User: An exposed phenylalanine sits on a helix among glutamates and lysines, and a nanobody is modelled against that face. The target is a DUF7793 domain-containing protein from Aureispira, possibly just one domain of it.

Target sequence: MKKYKTKALTIILRSDNILEAFNNKDWNEPETLEIAKENAFMLKKVIDGQSVGLLVEIPHKYVTKEILTYYQNFEMGAVARAMFLNSFAAKVVGNLYFKLSKGKLNEVGRAVPTKLFTKKAEAVEWLLEQIEKSRK

Starting nanobody: QVQLQESGGGSVQAGGSLRLSCVASGSSEPLWLMDWYRQAPGKQRELVAGIFVSGLEIYGDFVKGRFTISRDNAKNTVYLQMDSLKPEDTAVYYCAATLRYRDGSTTEYWGHGTQVTVSS

Predicted complex (target, then binder):
Amino acid sequence: MKKYKTKALTIILRSDNILEAFNNKDWNEPETLEIAKENAFMLKKVIDGQSVGLLVEIPHKYVTKEILTYYQNFEMGAVARAMFLNSFAAKVVGNLYFKLSKGKLNEVGRAVPTKLFTKKAEAVEWLLEQIEKSRK
Amino acid sequence: QVQLQESGGGSVQAGGSLRLSCVASGSSEPLWLMDWYRQAPGKQRELVAGIFVSGLEIYGDFVKGRFTISRDNAKNTVYLQMDSLKPEDTAVYYCAATLRYRDGSTTEYWGHGTQVTVSS
């Protein structure tokens, strides 16, 4: 298990190749596009081409359409993305992200499997299935 | 071509301090990301800390506030202040840097490493 922190996120790479990303409780500033680019690049570095399922907790703060579009388009290398929704604000952000990402290819022509969850255990189970599929 | 030169490694007793430096040459612009990795014998290389040109910092959780990364953009230099050192911190420490181009693509550069040894 490896753990890292940015200004906005705590990032945990589990031994089962699930990469968890969740909001730091003490982060109160709006996410800017440059912060989003930095966060996305760090996720890509941690993934490092491994068969990793991304479990992301949707932030409790407003996130612009521009930033969500950037995350949808940027190729981090994850085999699948589970979005965990644990608040009303997160549901709004998660639904917008899903609408922005549905049917779209990212910068390298991939449509990364993406699914919304309100229960972490279900998200984990789905990600483990996606990781196993990527290994054959 | 960017070249990275680490310095400041050495031997210290547990509880001691070291300050690592890494100078990047061959770029007229500040590098987008400069970071430190470490690798102990028989272990995987791991990210210790990184700092973007913006000043945004990332730390491995094992650091627990004992290390501080900083950079001097004018000198293309990154620093790692390591305090309260433990024997578990014994490793070769590598400087790495990322150049980002206008199209969003990146190139990664690596130093040769500097040994840090912490004795009990």

Numbering runs sequentially along each chain, with no antibody scheme. What does the site look like?

Model: That residue is the target's Phe41, which shares its helix with Glu34, Lys37, Glu38, Met42 and Lys45. Alongside runs a strand from Lys2 to Lys5. Every structure and every change in binding here comes from computation, not measurement. Each candidate mutates the nanobody and is compared with the parent, the best design so far.

User: The first candidate changes tryptophan 32 to phenylalanine in CDR1 and phenylalanine 52 to leucine in CDR2. Trp32 hydrogen-bonds to the target's Glu34 and rests on Lys37, Glu38 and Phe41, while Phe52 lies against Glu38 and Met42. What happens?

Model: The pair is predicted to be very harmful, and no reliable binding pose emerges. Both side chains shrink and position 32 loses its hydrogen-bond donor, but this candidate cannot apportion the blame.

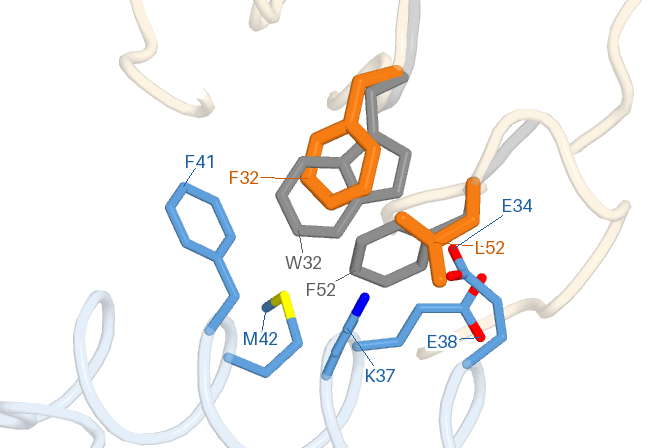
Tryptophan 32 to phenylalanine and phenylalanine 52 to leucine, overlaid on the parent's pose, with old side chains gray, new ones orange, and target Glu34, Lys37, Glu38, Phe41 and Met42 blue. These views use one predicted model apiece and draw its polar contacts as dashes; a bond that most other predictions lack is treated as absent in the text.

User: What about phenylalanine 52 to valine alone, at that same contact with the target's Glu38 and Met42?

Model: It underperforms badly in silico, again without a dependable pose. Valine is hydrophobic but short, and probably cannot cover the helix surface as a broad ring does.

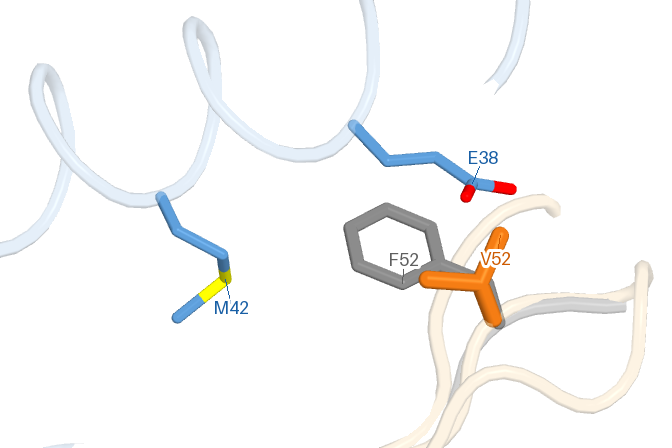
Phenylalanine 52 to valine, overlaid on the parent's pose near target Glu38 and Met42.

User: And phenylalanine 52 to arginine, given that the ring touches the target's acidic Glu38 as well as Met42?

Model: That is expected to hurt severely, and the model cannot place the nanobody with confidence. Despite the nearby glutamate, this spot seems to call for a nonpolar ring, which a flexible charged chain cannot imitate.

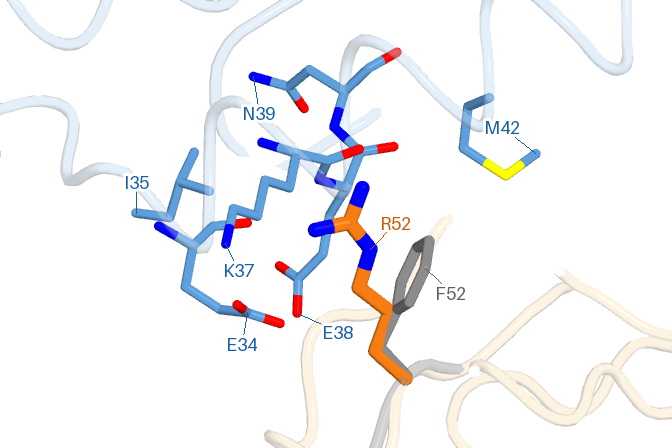
Phenylalanine 52 to arginine, overlaid on the parent's pose near target Glu34, Lys37, Glu38 and Met42.

User: In CDR3, Tyr101 has no consistent contact with the target. How does tyrosine 101 to arginine fare?

Model: It comes out ahead in the prediction and becomes the parent. The arginine makes no consistent contact either, so the contacts leave the gain unexplained.

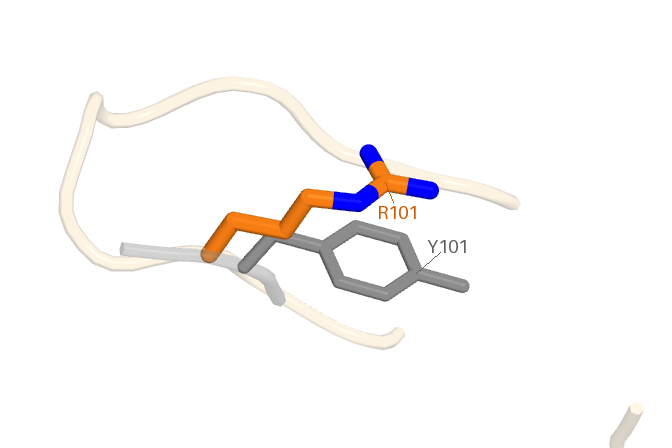
Tyrosine 101 to arginine, with no target residue close enough to be drawn.

User: Now take leucine 56 to asparagine in CDR2 together with glycine 104 to tyrosine in CDR3. Leu56 leans on the target's Glu38, and Gly104 has no lasting contact.

Model: This candidate strongly outperforms the parent in silico, and both mutations carry forward. Asn56 hydrogen-bonds to the target's Glu38, Tyr104 grazes Lys37, and the nanobody's Leu33 gains contact with Met42. An amide plausibly suits a carboxylate better than leucine does, though neither mutation can be credited alone.

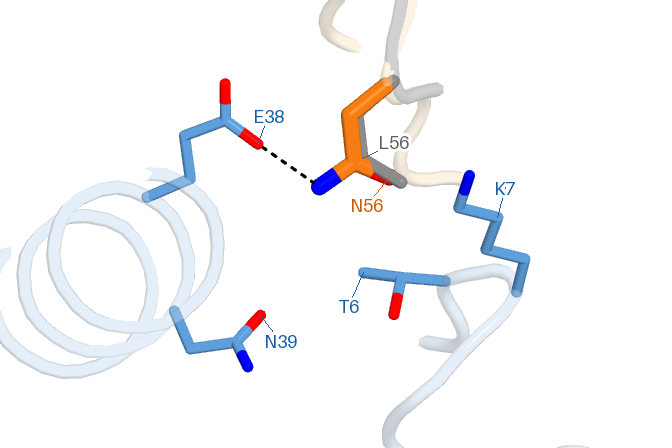
Leucine 56 to asparagine, with target Thr6, Lys7, Glu38 and Asn39.

User: With Asn56 hydrogen-bonded to the target's Glu38, what does asparagine 56 to lysine do?

Model: It falls far behind in the prediction. The nanobody adopts a different pose, where Lys56 only brushes the target's Trp126 and Glu129. The long side chain may fit poorly where the compact amide sits.

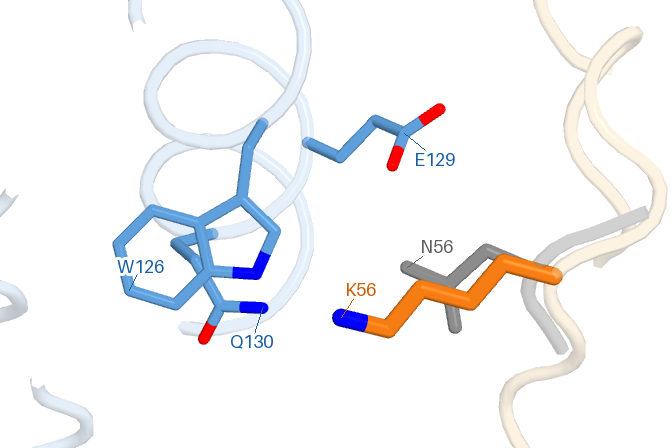
Asparagine 56 to lysine, with the parent overlaid on the candidate's pose near target Trp126, Glu129 and Gln130.

User: Thr106 in CDR3 makes only light contact with the target's Phe41. What about threonine 106 to tryptophan?

Model: The mutation is predicted to be harmless but no real help, so the parent stays. Trp106 lies against the target's Phe41, Lys44 and Phe74. The nanobody's Asp103 gains a salt bridge to Lys37, and both it and Tyr104 reach the target's Tyr70. There seems to be room for bulk here, yet a larger footprint brings no predicted advantage.

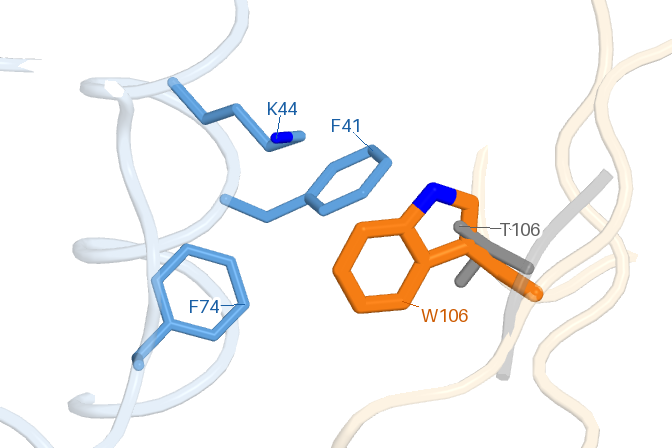
Threonine 106 to tryptophan, with target Phe41, Lys44 and Phe74.

User: Arg100 in CDR3 forms a salt bridge with the target's Glu34 but also sits near the like-charged Lys37. How does arginine 100 to leucine turn out?

Model: It is expected to hurt. Leu100 finds no stable contact, and the nanobody's Trp32 also loses its hydrogen bond to Glu34. Holding that glutamate apparently outweighs any repulsion from the lysine.

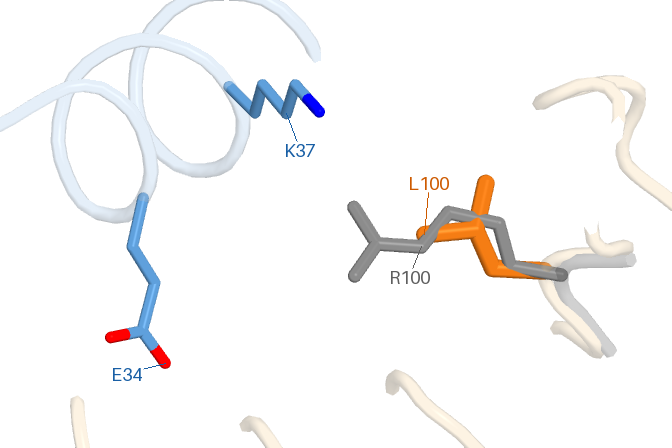
Arginine 100 to leucine, with target Glu34 and Lys37.

User: Back in CDR1, Leu33 nestles against the target's Phe41 and Met42. What comes of leucine 33 to threonine?

Model: It is predicted to be helpful, making this the new parent. Thr33 touches and hydrogen-bonds to the target's Lys45, and the nanobody's Asp35 packs against that lysine too. Framework Tyr37 shifts its hydrogen bond to the Lys45 backbone and rests on the target's Asp48, while Trp32 lets go of Glu38. The gain may come from this reorganized polar network.

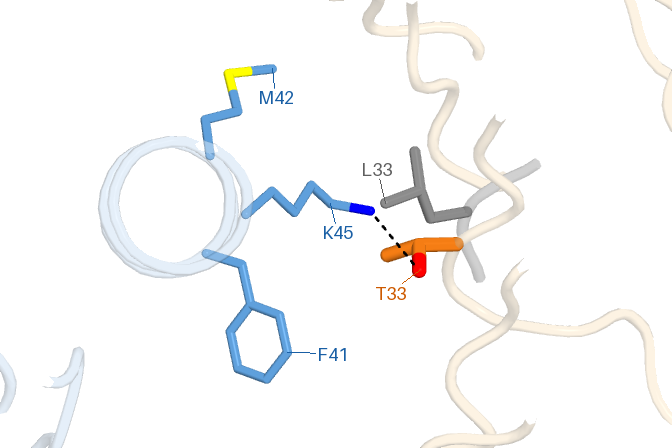
Leucine 33 to threonine, with target Phe41, Met42 and Lys45.

User: In this parent, Phe52 spans the target's Glu38, Phe41, Met42 and Lys45. What about phenylalanine 52 to histidine?

Model: Histidine underperforms by a wide margin in silico, leaving no trustworthy pose. It is aromatic, but smaller and more polar. Together with the other substitutions here, that suggests size, flatness and hydrophobicity are all needed.

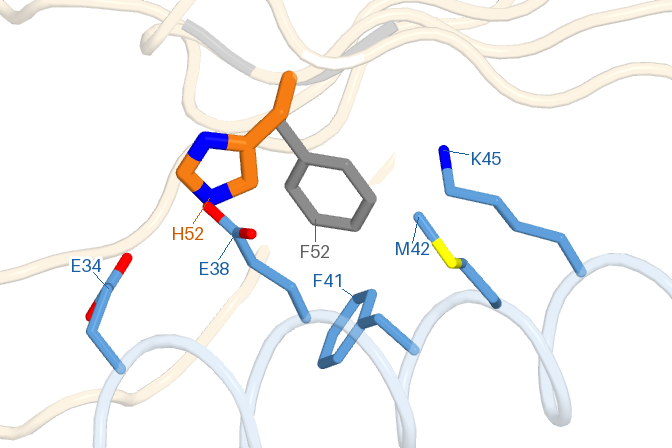
Phenylalanine 52 to histidine, overlaid on the parent's pose near target Glu34, Glu38, Phe41, Met42 and Lys45.

User: Suppose the mutation is threonine 33 to tryptophan, replacing the residue that hydrogen-bonds to the target's Lys45.

Model: It comes out about level in the prediction, and Thr33 stays. Trp33 covers the target's Phe41, Met42 and Lys45 without the hydrogen bond. The nanobody's Glu108 gains a salt bridge to Lys45, while Asp35 and Phe52 lose their packing there. Small size therefore seems unnecessary at position 33. What threonine and tryptophan share, and leucine lacks, is contact with Lys45.

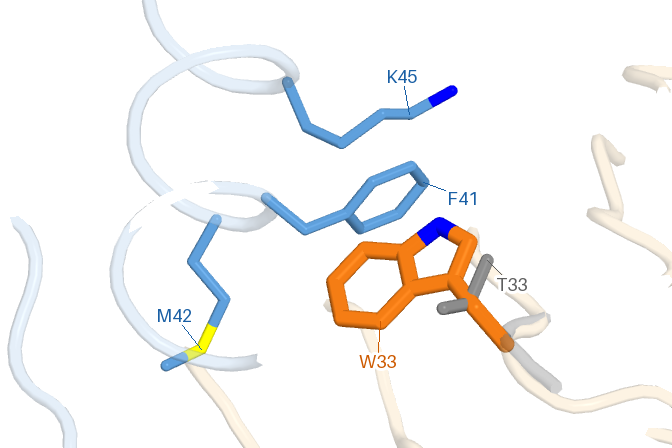
Threonine 33 to tryptophan, with target Phe41, Met42 and Lys45.

User: Asn56 now touches the target's Met42 as well as bonding to Glu38. How does asparagine 56 to lysine do in this parent?

Model: Once again it is predicted to be very harmful, although Lys56 does form a salt bridge with Glu38 this time. The nanobody's Tyr59 loses its backbone hydrogen bond to the target's Lys5, and Phe52 loses contact with Lys45. Accommodating the longer chain may cost more than the charge pair returns.

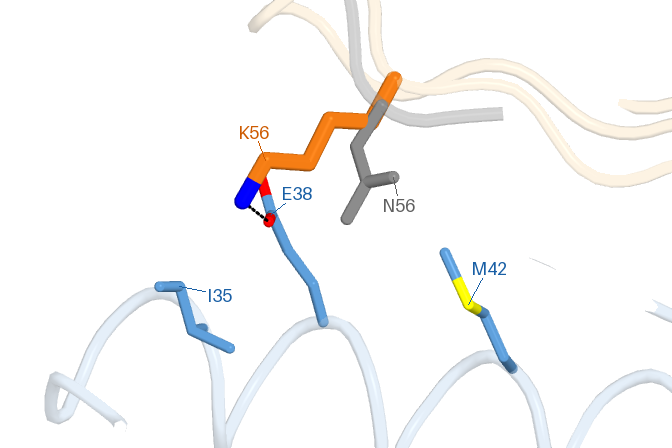
Asparagine 56 to lysine, with target Ile35, Glu38 and Met42.

User: Tyr59 in CDR2 makes that backbone-to-backbone bond with the target's Lys5. What does tyrosine 59 to phenylalanine change?

Model: It is expected neither to help nor to hurt, so the parent is retained. Phe59 keeps the same bond, presumably because a main-chain interaction has no need of the ring's hydroxyl.

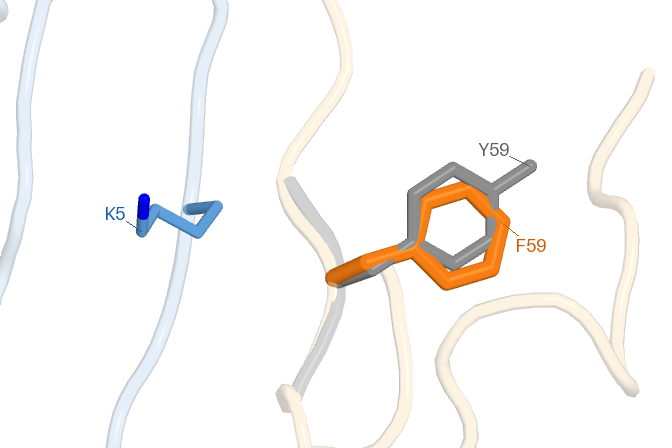
Tyrosine 59 to phenylalanine, with target Lys5.

User: Its neighbor Ile58 fits against the target's Tyr4, Thr6 and Met42. And isoleucine 58 to leucine?

Model: Leucine comes out behind in the prediction. It touches the same target residues, but the nanobody's Thr33 trades its hold on Lys45 for contact with Phe41, and Gln44 loses the target's Gln50. Moving the side-chain branch may shift how the nanobody sits, so shape seems to matter as well as hydrophobicity.

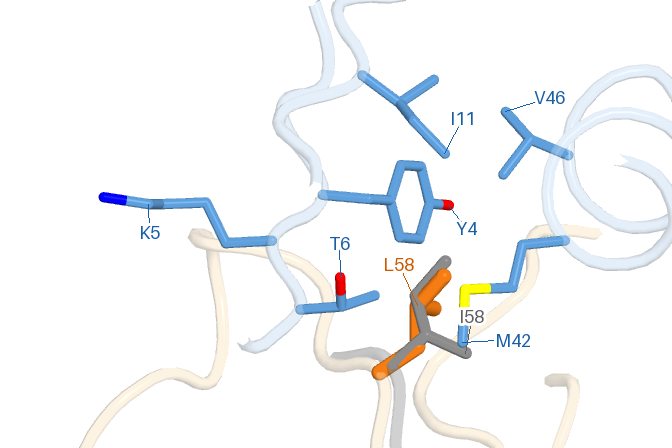
Isoleucine 58 to leucine, with target Tyr4, Lys5, Thr6, Ile11, Met42 and Val46.

User: Ser54 in CDR2 hydrogen-bonds to the target's Glu38. What happens with serine 54 to arginine?

Model: The candidate performs about the same in silico and is not carried forward. Arg54 forms a salt bridge with Glu38 and lies against the target's Glu34. Either polar partner appears to satisfy Glu38, perhaps because an exposed salt bridge gains little in competition with water.

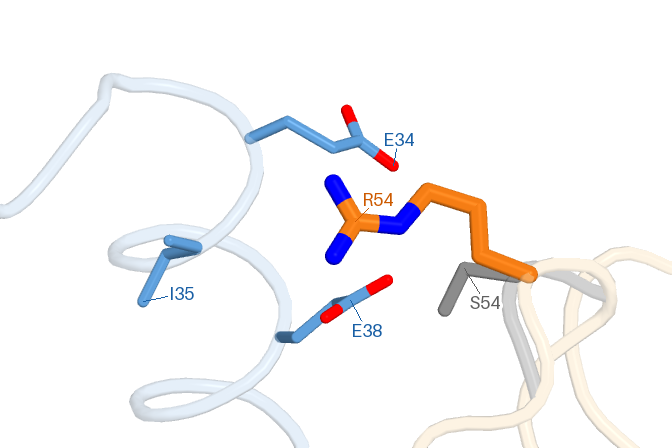
Serine 54 to arginine, with target Glu34, Ile35 and Glu38.

User: What about isoleucine 58 to lysine, where the isoleucine meets the target's Tyr4, Thr6 and Met42?

Model: That is expected to hurt greatly. The modelled nanobody moves to another pose, with Lys58 against the target's Lys133 and Lys136 and hydrogen-bonded to the Lys133 backbone. The largely nonpolar patch that holds isoleucine probably cannot accommodate a charge.

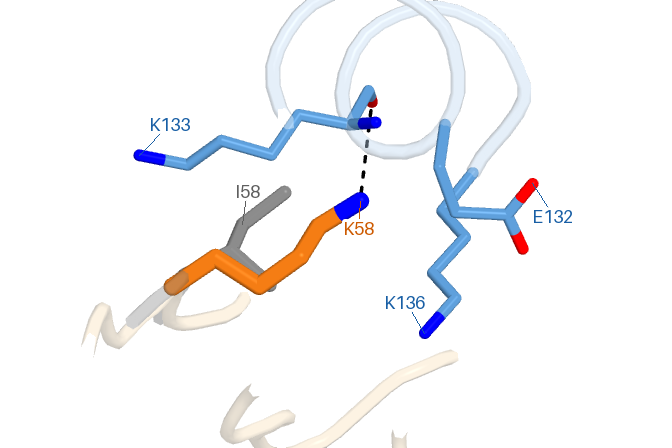
Isoleucine 58 to lysine, with the parent overlaid on the candidate's pose near target Glu132, Lys133 and Lys136.

User: Which design is best overall?

Model: It is the one combining leucine 33 to threonine, leucine 56 to asparagine, tyrosine 101 to arginine and glycine 104 to tyrosine. It far outperforms the starting nanobody in silico, and its interface is predicted with confidence.

Final nanobody: QVQLQESGGGSVQAGGSLRLSCVASGSSEPLWTMDWYRQAPGKQRELVAGIFVSGNEIYGDFVKGRFTISRDNAKNTVYLQMDSLKPEDTAVYYCAATLRRRDYSTTEYWGHGTQVTVSS

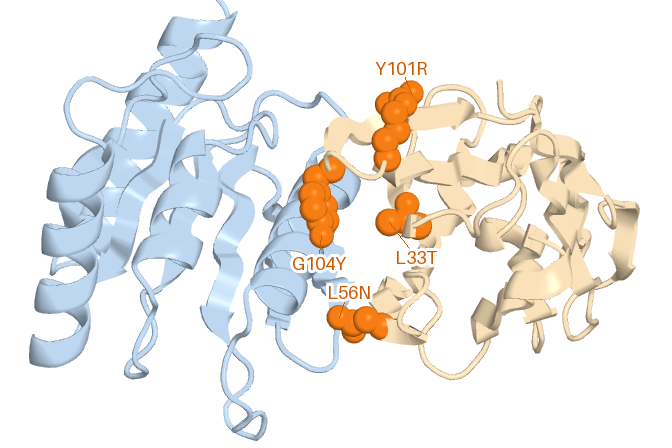
The final complex, with the target pale blue, the nanobody pale orange and the side chains that differ from the start as orange spheres.

User: So what does this target want from a binder?

Model: The predictions favor a hydrophobic center with well-fitted polar partners around it. On the nanobody, that means phenylalanine at 52 over the target's Phe41 and Met42, and isoleucine at 58 against Tyr4, Thr6 and Met42. Trp32 also covers Phe41, though it is never mutated alone.

Around that center, the target's Glu34 pairs with Arg100, Glu38 with Asn56 and either serine or arginine at 54, and Lys45 with Asp35 and either threonine or tryptophan at 33. The nanobody's residues 59 and 61 make backbone bonds to the target's strand. Arg101 is favored for unclear reasons, and Tyr104 only as part of a pair with Asn56.

The predictions argue against smaller or more polar residues at 52, lysine at 56 or 58, leucine at 58, and giving up the salt bridge at 100. Extra bulk at 106 or a new salt bridge at 54 is tolerated, but added contacts alone do not improve predicted binding.